Q: The target is the HicA protein from Syntrophobacter fumaroxidans: MDGCTMNEEEGLDPAQRRTLYEILENSFRAKSGWDKVEGLFRALGAGFADNGDSRIQVFLNDVVAVFHRPYTQKEIHKGALMSVKRFLIQAGVAKPGE

The starting nanobody, numbered sequentially along its chain, is: QVQLQESGGGVVGPGGSLRLACAFSGRTTSKVALAWFRQTPGEERDFVAAISWSSGRTSYGDFVEGRFTITRDNAKNTVNLQMNFLKPEDTADYYCAAIQLMDDGGLKNYWGQGTQVTVSS

Predicted structure:
């Protein structure tokens, strides 16, 4: 059991597909990075809690995660991107090591 | 329309263990996760752990570092948090939550009353 039941690229536009692959390859660097990650999550069918300005709760494919969203629209730092990548793998969007 | 009741909080020395329990009742859908959050005075609630009610998939906050384990008992409508190797930094009010995915893509959170965990030397 590889933890990935399906690869849900259906419904992603070309930019969102690029964002997904760049996150999985540890190469994603963009201004307003959290806006792009949130857009990707929405396109994948994730649910969100709008509970405040510093935290985002995400529910995707029966997996819940909570991320700290920075106040400014800067690049997402490496640790947060690793958490995003781990979440996508747990949710079955990608296989481990892809 | 979900009701949550926590138990198991208390005082323990550093390196000790506690087991928190959360009983829930009310109507839920298959798209619900049970979670633990914690809060210290003056700070936002911090995510500890979650478990999907239907699949049992789990997630943990980064500070947990493998020390806590969330489990469920579907027959008893309970969720437990086993907390090992407790540190003074783990001192907080611990809240059980139900996180339900709504049809419009939003999440609805239901909260318990909280149970205090104090780790003191």
């Amino acid at each position: 059991m590889d933890g990935c039941t399906m690869n849900e690229e259906e419904g992603l536009d070309p930019a969102q597909r690029r964002t997904l692959y760049e996150i999985l390859e540890n190469s994603f660097r963009a201004k307003s990075g959290w806006d792009k990650v949130e857009g990707l999550f929405r396109a994948l069918g994730a649910g969100f809690a709008d509970n405040g300005d510093s935290r985002i709760q995400v529910f995707l494919n029966d997996v819940v995660a909570v991320f700290h969203r920075p106040y400014t629209q800067k690049e997402i730092h490496k640790g947060a991107l690793m958490s995003v990548k781990r979440f996508l793998i747990q949710a079955g969007v990608a296989k481990p090591g892809e | 329309q979900v009701q949550l009741q926590e138990s198991g909080g208390g005082v323990v020395g550093p390196g000790g263990s506690l087991r928190l329990a959360c009983a829930f009742s009310g109507r839920t859908t298959s798209k619900v996760a049970l979670a633990w959050f914690r809060q210290t005075p003056g700070e936002e609630r911090d995510f500890v752990a979650a478990i999907s009610w239907s699949s049992g998939r789990t997630s943990y906050g980064d500070f947990v570092e493998g020390r806590f384990t969330i489990t469920r008992d579907n027959a008893k409508n309970t969720v437990n948090l086993q907390m090992n190797f407790l540190k003074p930094e783990d001192t907080a009010d611990y809240y059980c939550a139900a996180i339900q995915l709504m049809d419009d893509g939003g999440l609805k959170n239901y909260w318990g009353q909280g149970t205090q965990v104090t780790v003191s030397s």

A: Every structure and every effect on binding here comes from computational prediction, not measurement.

Q: What does K31R/L107V/N109L do to the starting design?

A: Predicted binding is far weaker. In the nanobody's CDR3, Leu107 normally rests against the target's Gly47, Phe48, Ala49, Gln57 and Phe59, and Asn109 hydrogen-bonds to that same Gln57. Lys31, in CDR1, only grazes the target. Shortening the leucine and removing the polar amide could both matter, but the variant has no reliable placement, so the cause is unresolved.

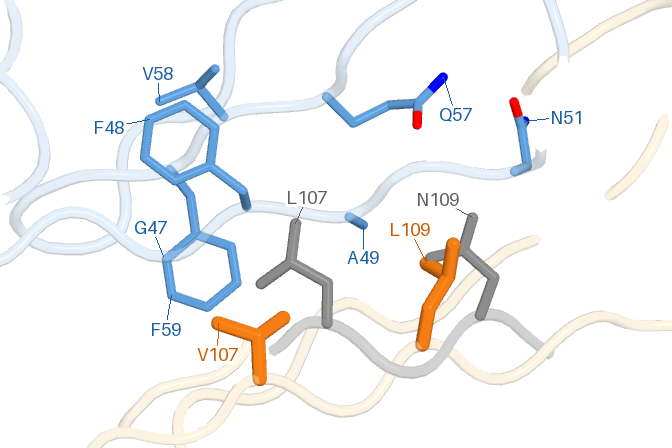
L107V and N109L near the target's Phe48, Gln57 and Phe59, with old side chains gray, new ones orange and target residues blue. These views use one predicted model apiece and draw its polar contacts as dashes; the text goes by what most predictions agree on, which may be fewer bonds.

Q: And K31P/S52I/L107D?

A: This is expected to hurt badly, and no trustworthy complex emerges. Aspartate at 107 would bring a charge to a largely nonpolar patch, a plausible cost. However, proline also constrains CDR1, and isoleucine adds bulk where CDR2's Ser52 meets the target's Asp62.

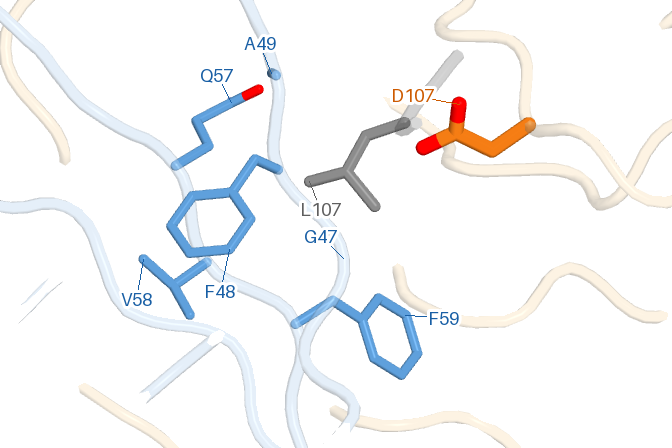
L107D, overlaid on the earlier design's pose, beside the target's Phe48, Ala49 and Phe59.

Q: How does V32A/G106N/N109V fare?

A: Predicted binding is about the same, so the starting design remains the template. Nanobody positions 32 and 106 only brush the target, before and after. Val109 gives up the hydrogen bond to the target's Gln57, while the framework's Phe37 gains contact with that residue. The bond seems dispensable, at least in this combination.

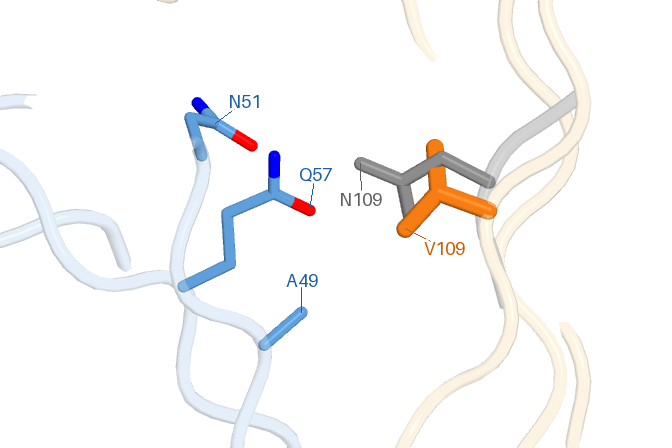
N109V beside the target's Ala49, Asn51 and Gln57.

Q: What about L107I alone?

A: The swap is predicted to be harmless, but brings no gain and is not kept. Isoleucine preserves leucine's contacts, including the backbone hydrogen bond to the target's Phe48, and also reaches the target's Val58. A hydrophobic side chain of the same size appears to serve equally well.

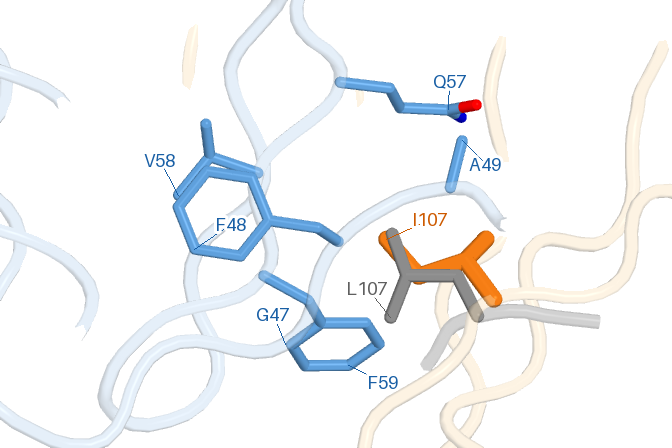
L107I against the target's Phe48, Gln57, Val58 and Phe59.

Q: What happens with I99V/L107V/N109T, all in CDR3?

A: There is a predicted loss. Thr109 keeps the hydrogen bond to the target's Gln57, and Val99 settles against the target's Val64, which Ile99 only skimmed. Val107 holds its backbone bond but no longer reaches the target's Gln57 or Phe59. That lost packing is a likely cause, though this design does not isolate it.

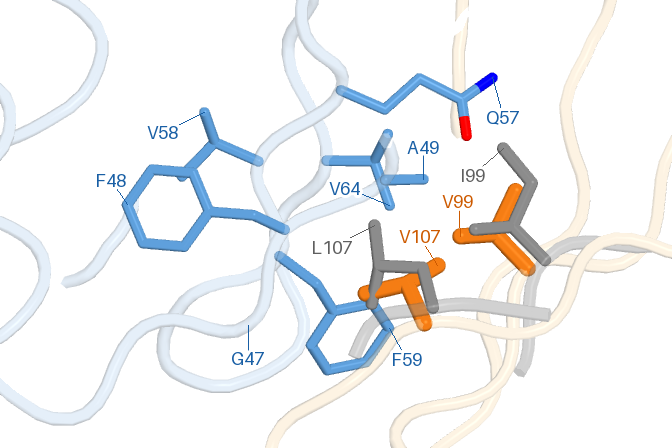
L107V and I99V near the target's Gln57, Phe59 and Val64.

Q: Does S54T, in CDR2, change anything?

A: Predicted binding is essentially unchanged, and the template stays. The nanobody's Ser54 hydrogen-bonds to the target's Asp62, whereas threonine makes no lasting contact. That bond evidently adds little, perhaps because water can satisfy the same polar groups.

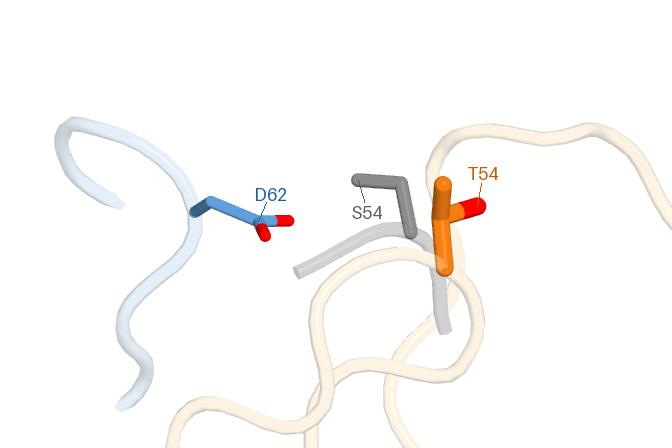
S54T near the target's Asp62.

Q: What comes of S55T/D103R/G105R?

A: Predicted binding is stronger, and this becomes the template. In CDR3, Gly105 offered only a backbone bond to the target's Phe48. Arg105 keeps it, lies against the target's Gly45 and hydrogen-bonds to that glycine's backbone, as suits a long side chain rich in donors. Position 55 still just grazes the target's Asp62, and 103 has no stable contact either way.

Elsewhere, the nanobody's Phe47 and Ile99 close onto the target's Val64, and its framework Asp62 forms a salt bridge with the target's Arg86, while its Glu44 and Ser54 lose hydrogen bonds. Arg105 is the most visible explanation, but the credit belongs to the set.

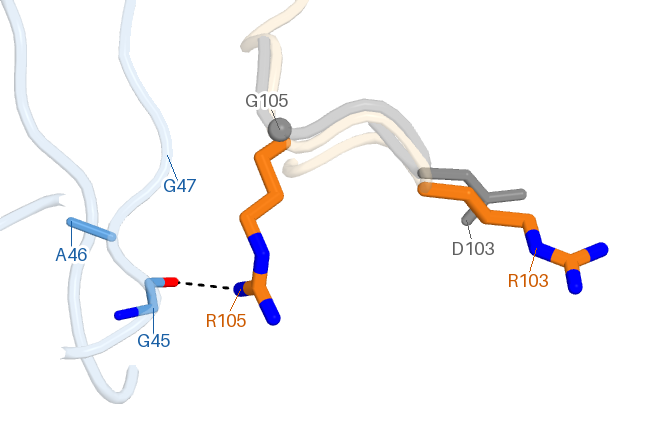
G105R and D103R, with the target's Gly45, Ala46 and Gly47.

Q: On that template, what does A50P/S52M/L107Y do?

A: It is predicted to weaken binding sharply, leaving the nanobody without a dependable position. In the template, Ala50 touches the target's Val64, Ser52 touches the target's Asp62, and Leu107 covers the patch around the target's Phe59. Proline could distort the strand leading into CDR2, and methionine or tyrosine could crowd these sites. Their effects cannot be separated.

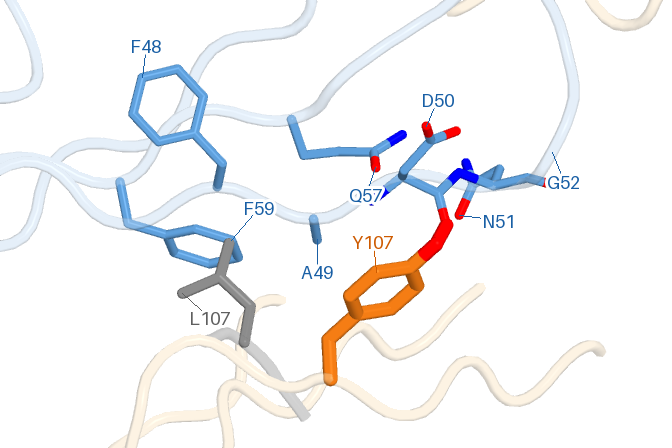
L107Y near the target's Phe48, Ala49, Gln57 and Phe59.

Q: How about S54T/R57K/G106S?

A: These swaps are expected to help, and all are carried forward. The contacts do not readily say why. In CDR2, Arg57 hydrogen-bonded to the backbone of the target's Asn61 and Gln90 and leaned on its Val63 and Ala91; lysine retains only the Val63 contact. Thr54 stays clear of the target, and Ser106 hardly meets it. The nanobody's Thr55 does move against the target's Asp62, so the loop may sit more comfortably.

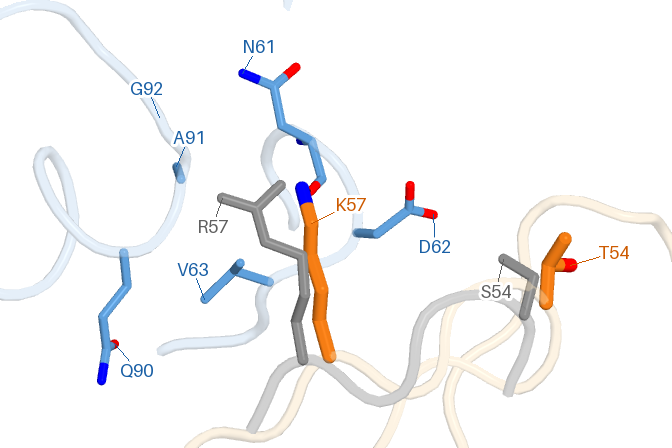
R57K and S54T near the target's Asn61, Asp62, Val63 and Gln90.

Q: What is the effect of I99S?

A: The predicted loss is large, and the swap is dropped. The nanobody's Ile99 fits against the target's Gln57 and Val64. Serine gains a hydrogen bond to Gln57 but gives up that packing. Nonpolar bulk seems worth much more here than an added polar bond.

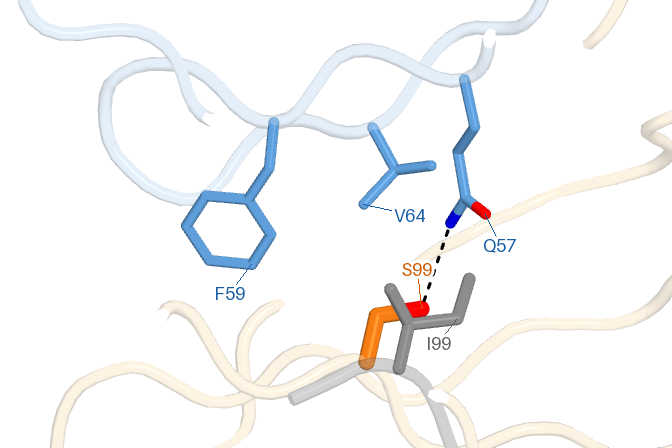
I99S beside the target's Gln57, Phe59 and Val64.

Q: And K31I, in CDR1?

A: It is predicted to strengthen binding, giving a new template. Lys31 only brushed the target's Phe59, and isoleucine has no consistent contact, so the effect is probably indirect. Neighboring Val32 now rests on that Phe59, and the nanobody's Ser52 gains a hydrogen bond to the target's Asp62, which Lys57 also touches. These changes may outweigh the packing that Ile99 loses with the target's Gln57 and Arg105 with the target's Gly45.

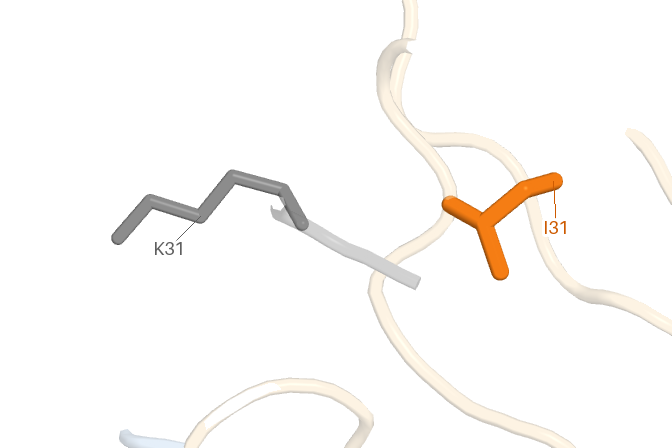
K31I, with the old binder overlaid on the new pose and no target residue close enough to draw.

Q: What does S106F do?

A: It is predicted to be neutral and is not adopted. The nanobody's Ser106 skims the target's Phe48, while phenylalanine reaches the target's Asp50, and Arg105 regains its packing. An aromatic ring against a carboxylate buries little nonpolar surface, which may explain why the extra contact earns nothing.

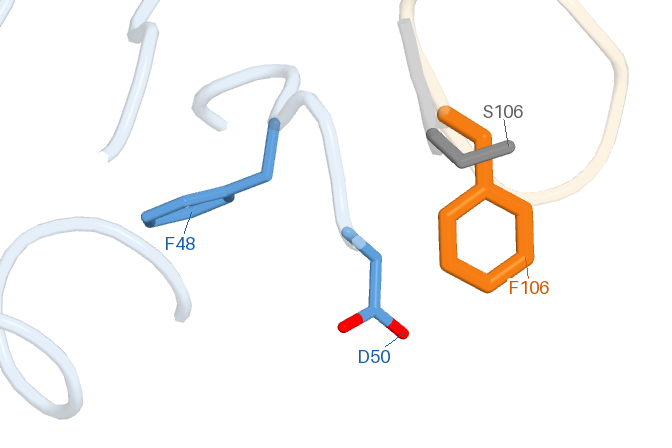
S106F near the target's Phe48 and Asp50.

Q: How does S59I, in CDR2, turn out?

A: The swap is predicted to be harmful. Ser59 sits against the target's Val64 and hydrogen-bonds to its backbone. Isoleucine cannot make that side-chain bond and instead touches the target's Val63, Ala65 and Gln90. The nanobody's Phe47 and Ala50 also come away from Val64, although its Ala33 moves in. The small hydroxyl probably helps hold this surface in register.

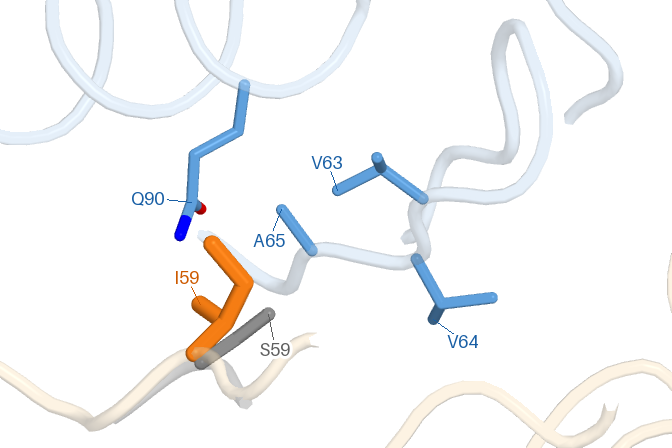
S59I, with the old binder overlaid on the new pose, near the target's Val63, Val64, Ala65 and Gln90.

Q: What about L107V by itself?

A: Predicted binding is weaker. Valine keeps the backbone bond and the contacts with the target's Gly47, Phe48 and Ala49, but falls short of its Gln57, Val58 and Phe59. Packing by the nanobody's Thr55, Lys57 and Ser59 loosens too. Since isoleucine was tolerated earlier, the problem looks like reach rather than branching.

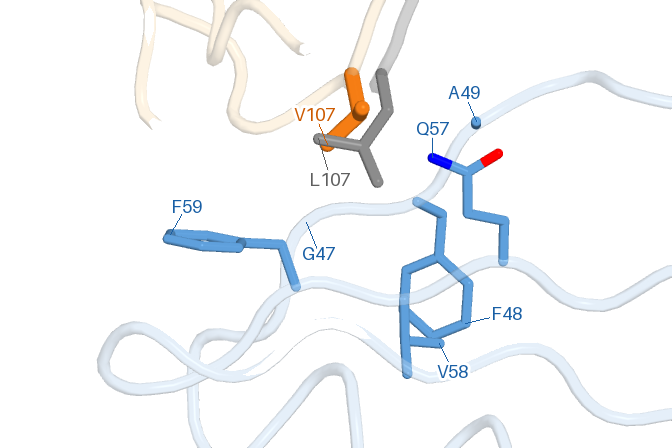
L107V facing the target's Phe48, Gln57, Val58 and Phe59.

Q: What happens with T55S/I99R/S106R?

A: The set is expected to hurt severely, and no credible arrangement is found. In the template, Thr55 touches the target's Asp62, Ile99 rests on the target's Val64, and Ser106 is peripheral. A long, charged side chain at 99 is a reasonable suspect given the result with serine, but the other swaps may contribute.

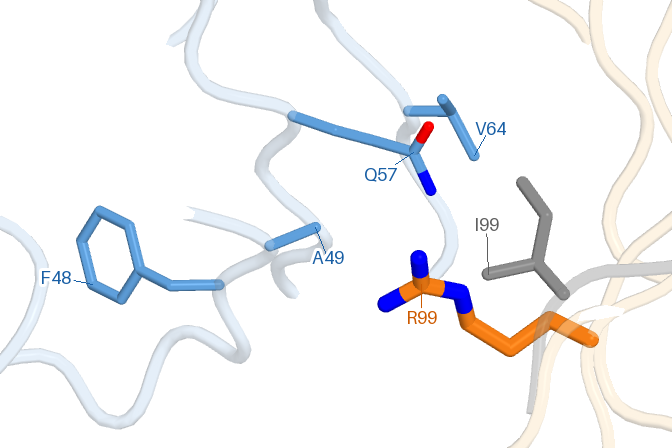
I99R, overlaid on the earlier design's pose, near the target's Phe48, Gln57 and Val64.

Q: And A50E/I99A/N109S?

A: Predicted binding is much weaker, with no convincing complex to inspect. The nanobody's Ala50 and Ile99 both lie against the target's Val64. Glutamate would push a charge toward that nonpolar side chain while alanine withdraws packing, and Ser109 may be too short to reach the target's Gln57. None can be blamed individually.

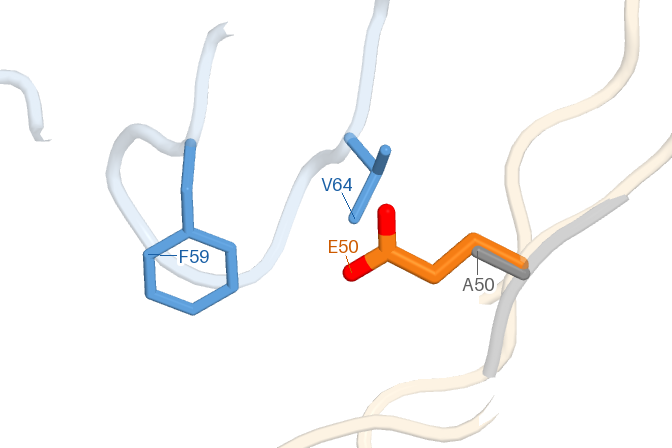
A50E, overlaid on the earlier design's pose, beside the target's Phe59 and Val64.

Q: What does L107T do?

A: It brings a large predicted loss. Threonine keeps the backbone pairing and adds hydrogen bonds to the backbone of the target's Phe48 and Ala49, yet of leucine's packing only the contact with the target's Gly47 survives. Threonine is close to valine in size but fares worse, suggesting that polarity costs something beyond the lost reach.

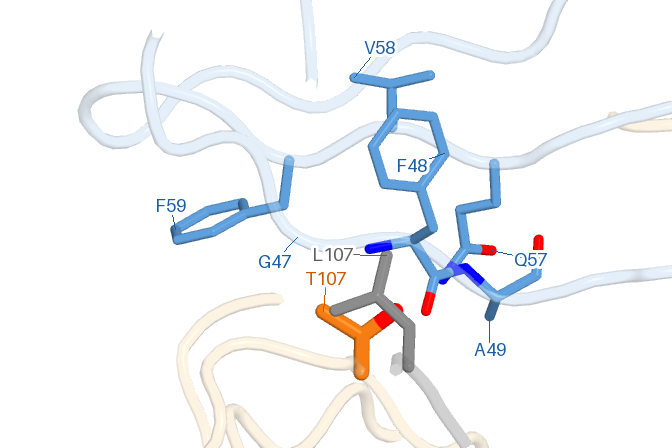
L107T beside the target's Gly47, Phe48, Ala49 and Phe59.

Q: Which design is best overall?

A: The template carrying K31I/S54T/S55T/R57K/D103R/G105R/G106S, whose predicted binding is far stronger than the starting design's and whose interface is modelled with confidence.

Its sequence is: QVQLQESGGGVVGPGGSLRLACAFSGRTTSIVALAWFRQTPGEERDFVAAISWTTGKTSYGDFVEGRFTITRDNAKNTVNLQMNFLKPEDTADYYCAAIQLMRDRSLKNYWGQGTQVTVSS

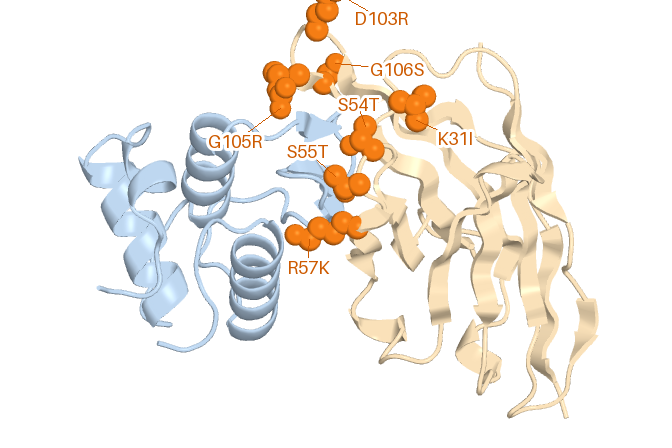
The whole final complex, with the target pale blue, the nanobody pale orange and side chains that differ from the start as orange spheres.

Q: What does this target want from a binder?

A: The predictions favor hydrophobic cover for its strands. Nanobody position 107 needs leucine or isoleucine, spanning the target's Phe48 to Phe59 while pairing with Phe48's backbone. Position 99 favors nonpolar bulk such as isoleucine against the target's Val64. The nanobody's Phe47 and small Ala50 meet that valine too, its Phe37 covers the target's Val66, and its Val32 meets the target's Phe59, though none of these was tested alone.

Around this core, the predictions favor serine at 59, bonding to the target's Val64 backbone. The best design also has Arg105 reaching the target's Gly45 backbone and Ser52, Thr55 and Lys57 around the target's Asp62, although their separate contributions are unknown. Its framework Glu44 and Asp46 form salt bridges with the target's Arg55, and its Asp62 with the target's Arg86. Isoleucine at 31 is predicted to be helpful indirectly, while 54, 106 and possibly 109 tolerate some change.

The predictions argue against shorter or polar side chains at 107, serine at 99 and a bulky nonpolar residue at 59. Charges or prolines in the core also look risky, though they appeared only in combinations. Above all, avoid trading hydrophobic packing at 99 or 107 for extra hydrogen bonds.